Student: The target is an HMA domain-containing protein from Bacillota, possibly just one domain of it: MMIPVSKWDFIMKAVSVRSYLPGRIRLQSNRLVNNKSLSAQVYQYISSYKEIDTVEVNTVTGSVLLMYKPQILRSNRELAEIEHYIRTHVERRP

The starting design is a 63-residue minibinder: SKEERELEKKIKKVEKFIKKLEKKIKREEKKGSSPEIIAKLKRDIIFFNIARQHTKELLKQLQ

A model of the two together, with the target as the first chain:
């Protein structure tokens, strides 16, 4: 389905990857800061995937923490492709 | 401005696509499709509403 590819393009332009470990991803978006409506929608969207164990959205910092079991997440092809992209695009520290 | 027109076009495209997804959900429900198929379509609608809101906020910043 063409939709998943378009979603990834949008997601990757809208957030930065702060950290990646197998089973734990931290994303950053300044648009979430002090934005309860957007943060709730992001939480609802990510939580709709059964393969994701924990979602925490911090409206003070704009941080999103995702926790999951790698084996389970990778059984979902869409999520596996997104995880691979994230792993290869972690923001470099100065 | 050109940027405003491009954002307005993107918003309309996303809204049109959301309507297509809503119609597809109704068709899949009539066919008796699995709850997983329906859930995936509903999740896509959540995503595109996020995209619509984000794009509207960008447009507002230009105005």
């Amino acid at each position: 389905m063409m939709i998943p590819v378009s979603k990834w393009d949008f997601i990757m332009k809208a957030v930065s990857v702060r950290s990646y470990l197998p089973g734990r991803i931290r994303l950053q978006s300044n648009r979430l800061v002090n934005n309860k409506s957007l943060s709730a929608q992001v939480y609802q969207y990510i939580s709709s995937y059964k393969e994701i164990d924990t979602v925490e959205v911090n409206t003070v910092t704009g941080s999103v923490l995702l926790m999951y079991k790698p084996q389970i997440l990778r059984s979902n092809r869409e999520l596996a492709e997104i995880e691979h992209y994230i792993r290869t695009h972690v923001e470099r520290r100065p | 401005s050109k940027e405003e027109r491009e954002l307005e076009k993107k918003i309309k495209k996303v809204e049109k696509f959301i309507k297509k997804l809503e119609k597809k959900i109704k068709r899949e429900e009539k066919k008796g499709s699995s709850p997983e198929i329906i859930a995936k379509l509903k999740r896509d609608i959540i995503f595109f509403n996020i995209a619509r809101q984000h794009t509207k906020e960008l447009l507002k910043q230009l105005q």

How does it sit on the target?

Tutor: Its second helix lies against a mostly helical surface. Binder Ile46, Phe47, Ile50 and Ala51 cover a patch that includes target Phe10, Ile11, Val42 and Tyr45. At one end, binder Arg43 meets target Tyr45, Ser48 and Tyr49, while binder Lys40 and Asp44 pair with target Glu78 and Lys7. At the other, binder Gln53 reaches target Gln41, and binder His54 and Glu57 engage target Arg31. All structures and outcomes here are computed rather than measured.

Student: Were the binder to carry Phe47Ile, how would it fare?

Tutor: Likely on par with the start, so Phe47 stays. Isoleucine keeps target Ile11 and Tyr45 but lacks the ring's reach to Lys7 and Phe10. Binder Ile46 picks up target Gln41, and binder Ile50 trades target Val42 and Tyr45 for Leu38, a repacking that may offset the loss.

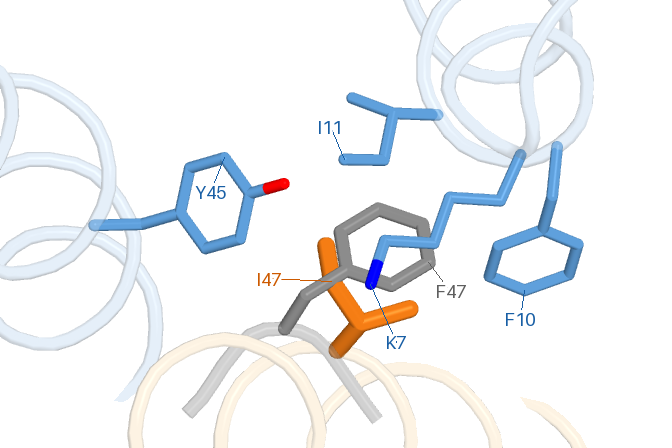
Phe47Ile is shown with the old side chain gray, the new one orange, and target Lys7, Phe10, Ile11 and Tyr45 blue. These views use one predicted model apiece and draw its polar contacts as dashes; only those that persist from model to model count as bonds in the text.

Student: How does Ala51Met alter the interaction?

Tutor: The predicted interaction is enhanced, and this becomes the best design so far. Both side chains rest on target Phe10, but the longer, flexible methionine probably covers the ring more fully. Binder His54 loses its hydrogen bond to target Arg31, apparently an affordable cost.

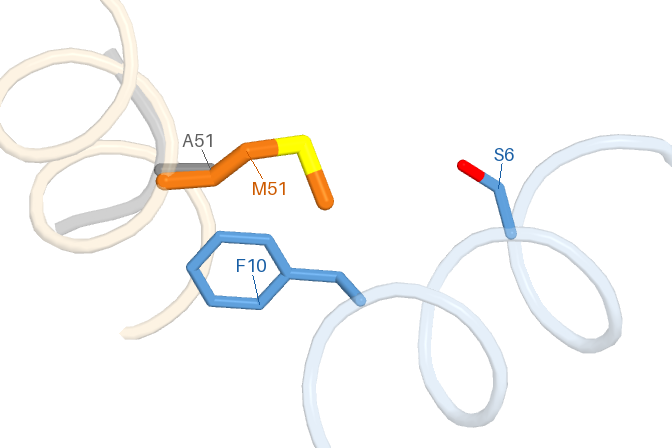
Ala51Met is shown beside target Ser6 and Phe10.

Student: What does adding Ile50Val do?

Tutor: Nothing notable; the modelled interaction holds, and Ile50 stays. Valine, one carbon smaller, keeps target Gln41 and Val42 but loses Tyr45. Binder Gln53 now leans on target Gln41 without hydrogen bonding to it. A smaller branched hydrophobe seems adequate here.

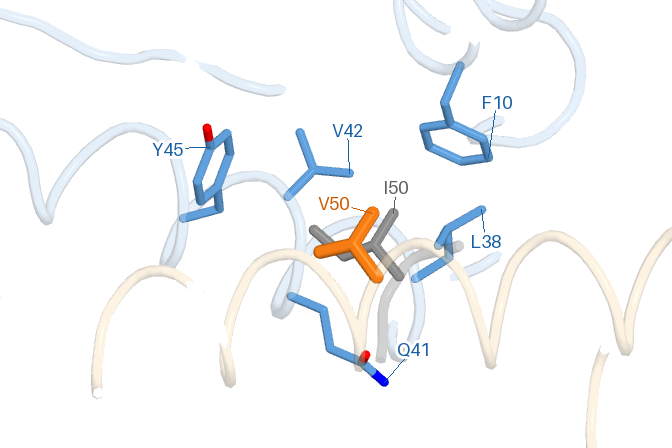
Ile50Val is shown among target Phe10, Leu38, Gln41, Val42 and Tyr45.

Student: How do Phe17Leu and Arg43Met together affect recognition of the target?

Tutor: Predicted recognition suffers greatly, and both are dropped. In the best design so far, Phe17 on the binder's first helix touches target Ile3. Binder Arg43 lies along target Tyr45, Ser48 and Tyr49, with hydrogen bonds to Ser48, including its backbone. Methionine cannot donate those bonds, which may matter, but the variant has no reliable placement and neither mutation can be singled out.

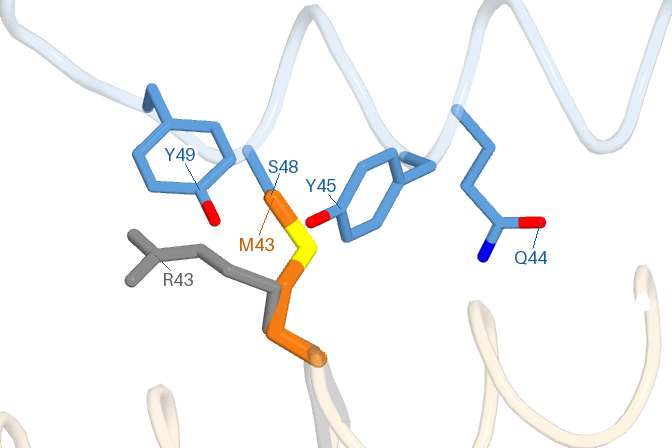
Arg43Met is laid onto the earlier design's pose, near target Gln44, Tyr45, Ser48 and Tyr49.

Student: Which direction does affinity move with Arg43Tyr?

Tutor: Downward, in the prediction, so Arg43 stays. The binder sits differently, with the tyrosine against target Met12, Ile82, Tyr85 and Ile86, away from arginine's site around Ser48. This suggests that arginine's long stem and hydrogen-bonding tip help position the helix in a way a rigid ring does not.

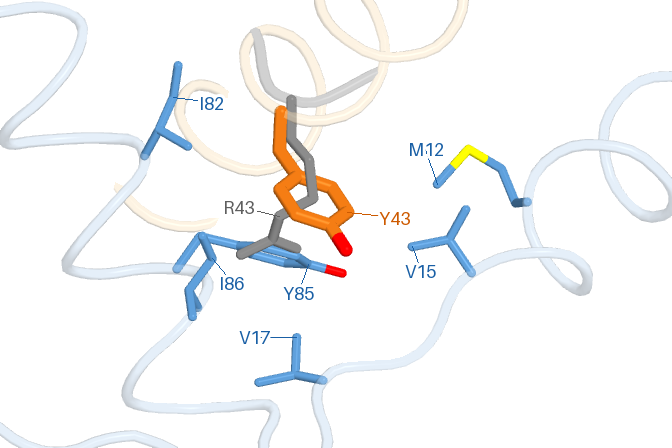
Arg43Tyr is shown with the old binder laid onto the new pose, near target Met12, Ile82, Tyr85 and Ile86.

Student: Which binds more tightly, the Phe48Trp variant or the best design so far?

Tutor: The best design so far, by a wide predicted margin, so tryptophan is not kept. Either ring at this second-helix position touches target Ile3, so the contacts don't explain the drop. The extra bulk may be hard to accommodate.

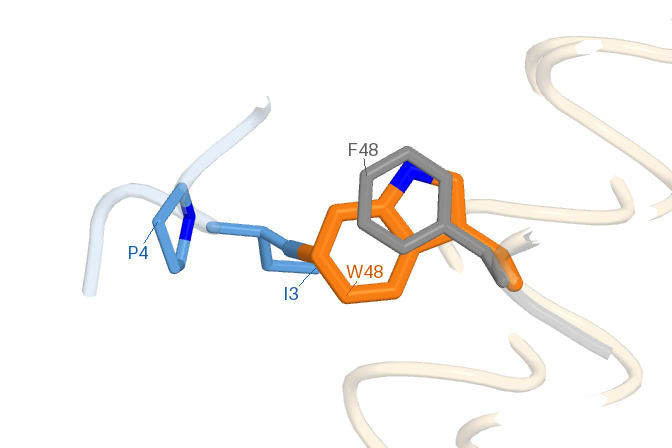
Phe48Trp is shown beside target Ile3 and Pro4.

Student: How would the binder fare with Arg43Ala and Asn49Tyr?

Tutor: Likely far worse, and both are set aside. Alanine is too short to reproduce arginine's packing or its hydrogen bonds to target Ser48. Binder Asn49 only grazes target Gln41, and tyrosine there is much bulkier. The result fits an anchoring role for Arg43, but the variant's placement is uncertain and either mutation could contribute.

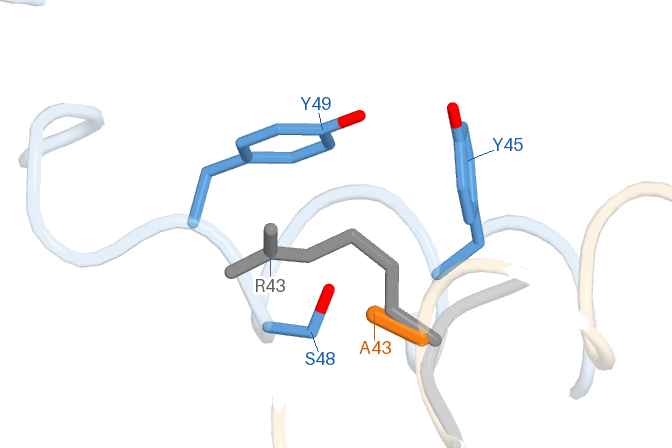
Arg43Ala is laid onto the earlier design's pose, near target Tyr45, Ser48 and Tyr49.

Student: How do Phe47Lys and Leu58Lys alter the interaction?

Tutor: The predicted interaction is greatly diminished, and neither is kept. Binder Lys47 retains target Tyr45 but loses Lys7, Phe10 and Ile11, while binder position 58 loses its light touch on target Arg31. The binder shifts, repacking its Ile46 and Ile50 and bringing its Glu57 into a salt bridge with target Arg31. Either lysine could be costly: one brings charge to a greasy patch, and both replace neighbours of positive target residues.

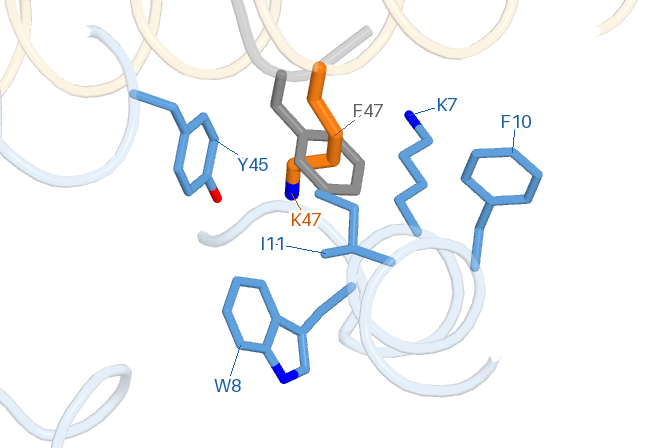
Phe47Lys is shown with target Lys7, Trp8, Phe10, Ile11 and Tyr45.

Student: What do Phe47Asn and Glu57Ala do?

Tutor: They loosen the modelled interaction a great deal, so both are dropped. Small, polar asparagine is probably a poor substitute for a ring spanning target Lys7, Phe10, Ile11 and Tyr45. Alanine also cannot make the hydrogen bond that binder Glu57 forms with target Asn35 in the best design so far. No dependable pose emerges, and the two effects cannot be separated.

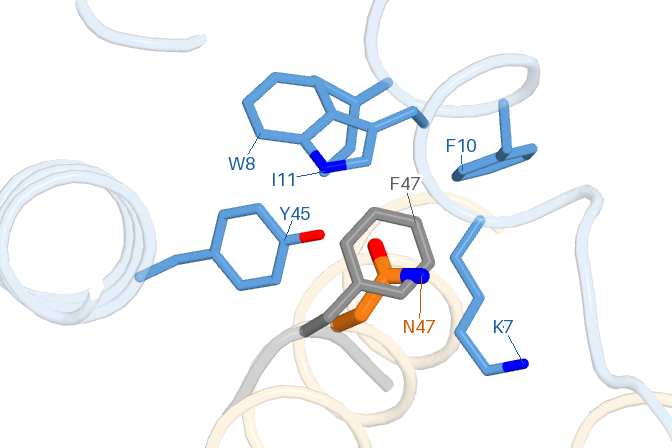
Phe47Asn is shown with target Lys7, Trp8, Phe10, Ile11 and Tyr45.

Student: What is the effect of Phe48Asn with Leu58Glu on recognition?

Tutor: Predicted recognition improves, and both join Met51 in the best design so far. Binder Asn48 gives up the contact with target Ile3, and binder Glu58 only brushes target Arg31, as leucine does. The contacts offer no clear explanation. A negative charge near that arginine might help, but neither mutation can take the credit alone.

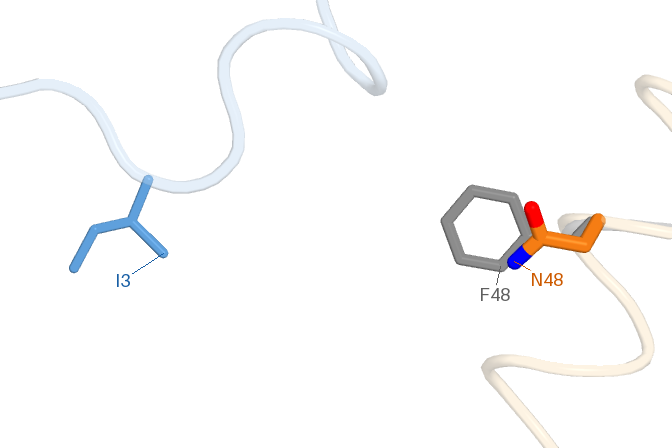
Phe48Asn is shown beside target Ile3.

Student: From there, which way does affinity move with Glu58Trp?

Tutor: It is expected to move downward, so Glu58 stays. Tryptophan loses even the glancing contact with target Arg31 and finds no stable partner. Glutamate may be supplying a longer-range attraction that a neutral ring cannot.

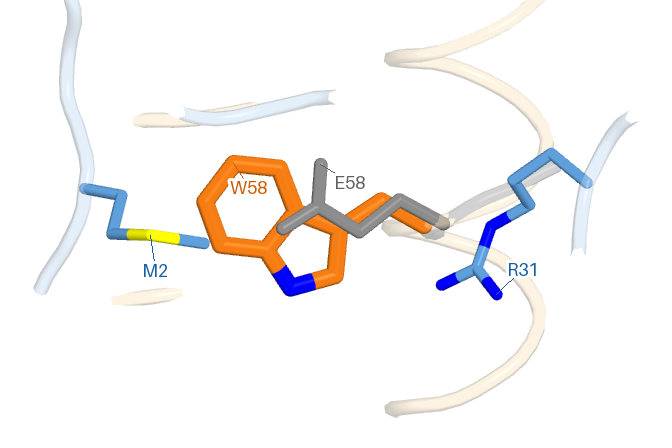
Glu58Trp is shown with target Met2 and Arg31.

Student: Which binds more tightly, a variant with Lys10Arg and Phe47Leu or the best design so far?

Tutor: The best design so far does, in the prediction, and it is retained. On the binder's first helix, Lys10 grazes target Phe10, whereas arginine makes no lasting contact. Binder Leu47 keeps target Lys7, Ile11 and Tyr45 but misses Phe10, while binder Asp44 gains a salt bridge to target Lys7. Reduced coverage of target Phe10 could matter, yet Phe47Ile loses that contact too without a clear penalty, so the cause remains open.

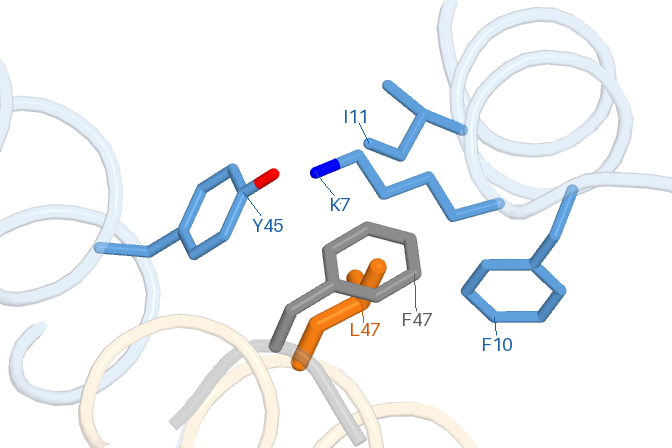
Phe47Leu is shown with target Lys7, Phe10, Ile11 and Tyr45.

Student: Were the binder to carry Glu57Ser, how would it fare?

Tutor: Likely on par, and Glu57 stays. Serine gives up the hydrogen bond to target Asn35 and just skims target Arg31, while binder Gln53 slips off target Leu38. Those lost contacts seem dispensable in this design.

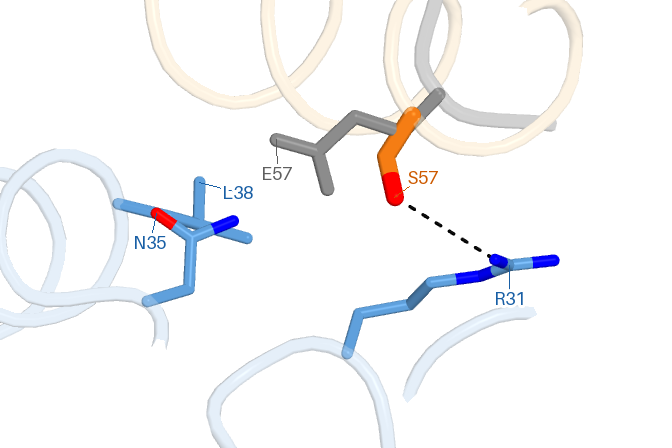
Glu57Ser is shown with target Arg31, Asn35 and Leu38.

Student: How does Gln61Asp alter the interaction?

Tutor: The computed interaction is enhanced, making this the best design so far. Near the end of the binder's second helix, Gln61 hydrogen bonds to target Arg31, and aspartate turns that into a salt bridge. Adding charge attraction to an existing polar contact probably accounts for the gain.

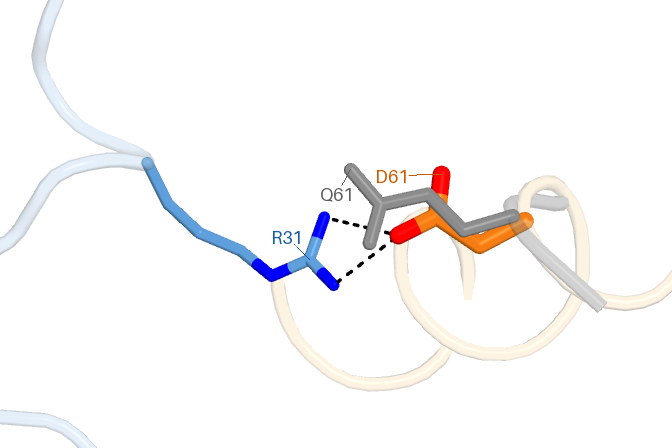
Gln61Asp is shown beside target Arg31.

Student: What does Lys20Glu do?

Tutor: Nothing notable; the predicted interaction holds, and Lys20 stays. Neither side chain at this first-helix position keeps in touch with the target. Added negative charge seems to need a nearby partner to be useful.

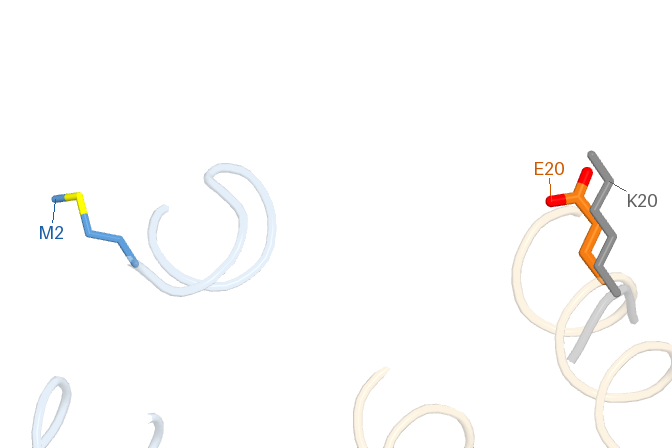
Lys20Glu is shown with target Met2.

Student: How do His54Gln and Glu57Gln affect recognition?

Tutor: Predicted recognition suffers, and neither is kept. Binder His54 rests against target Phe10, Ala14 and Arg31; glutamine keeps Phe10 but exchanges the others for Leu38. Binder Gln57 loses glutamate's contacts with target Arg31 and Asn35. Binder Glu58 gains a salt bridge to target Arg31, but binder Arg43, Ile50 and Gln53 each lose a contact, with target Ser48, Tyr45 and Ser37 respectively. Since serine is tolerated at position 57, losing the histidine is the likelier cause, though no variant isolates it.

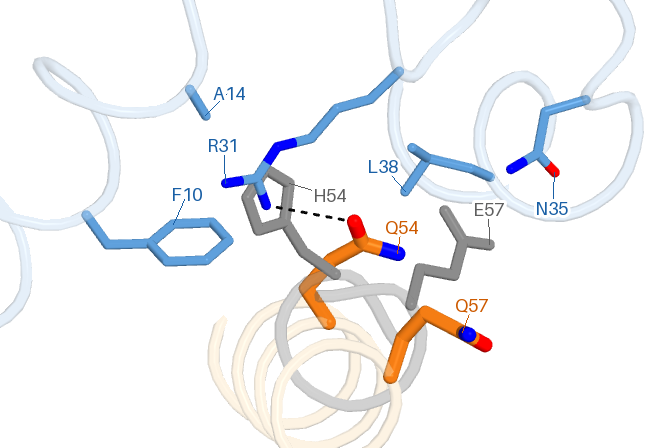
His54Gln and Glu57Gln are shown with target Phe10, Ala14, Arg31, Asn35 and Leu38.

Student: Which design is best overall?

Tutor: The one carrying Phe48Asn, Ala51Met, Leu58Glu and Gln61Asp. It is predicted to bind far better than the start, with a confidently modelled interface. Its sequence is: SKEERELEKKIKKVEKFIKKLEKKIKREEKKGSSPEIIAKLKRDIIFNNIMRQHTKEELKDLQ

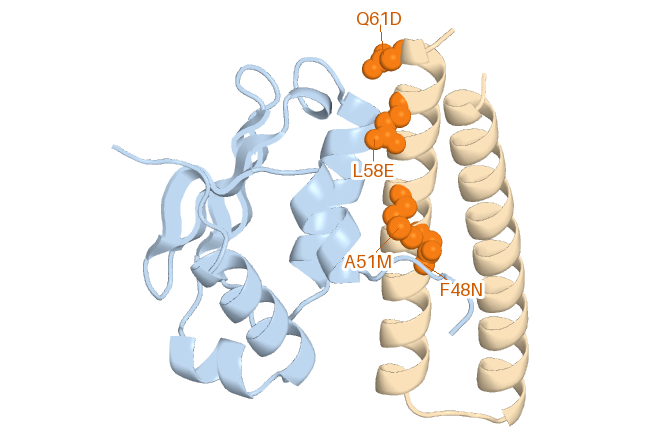
The whole final complex is shown with the target pale blue, the binder pale orange, and side chains that differ from the start as orange spheres.

Student: So what does this target want from a binder?

Tutor: The predictions favor a helix with a hydrophobic middle and charged contacts at both ends. In the middle, binder Ile46, Phe47, Ile50 and Met51 cover the patch around target Phe10 and Tyr45. Position 47 suits phenylalanine or isoleucine, position 50 accepts isoleucine or valine, and position 51 does better with methionine than alanine.

At one end, they favor binder Arg43, lying along target Tyr45 and Tyr49 and hydrogen bonding to Ser48. At the other, they favor keeping binder His54 against target Phe10 and Arg31, with acidic side chains near that arginine: most clearly binder Asp61, and probably Glu58. Binder Gln53 adds hydrogen bonds to target Ser37 and Gln41, while binder position 57 tolerates serine.

They argue against replacing binder Arg43 and against tryptophan at binder positions 48 or 58. Charged or small polar side chains at position 47 also look best avoided, though that evidence comes only from paired mutations.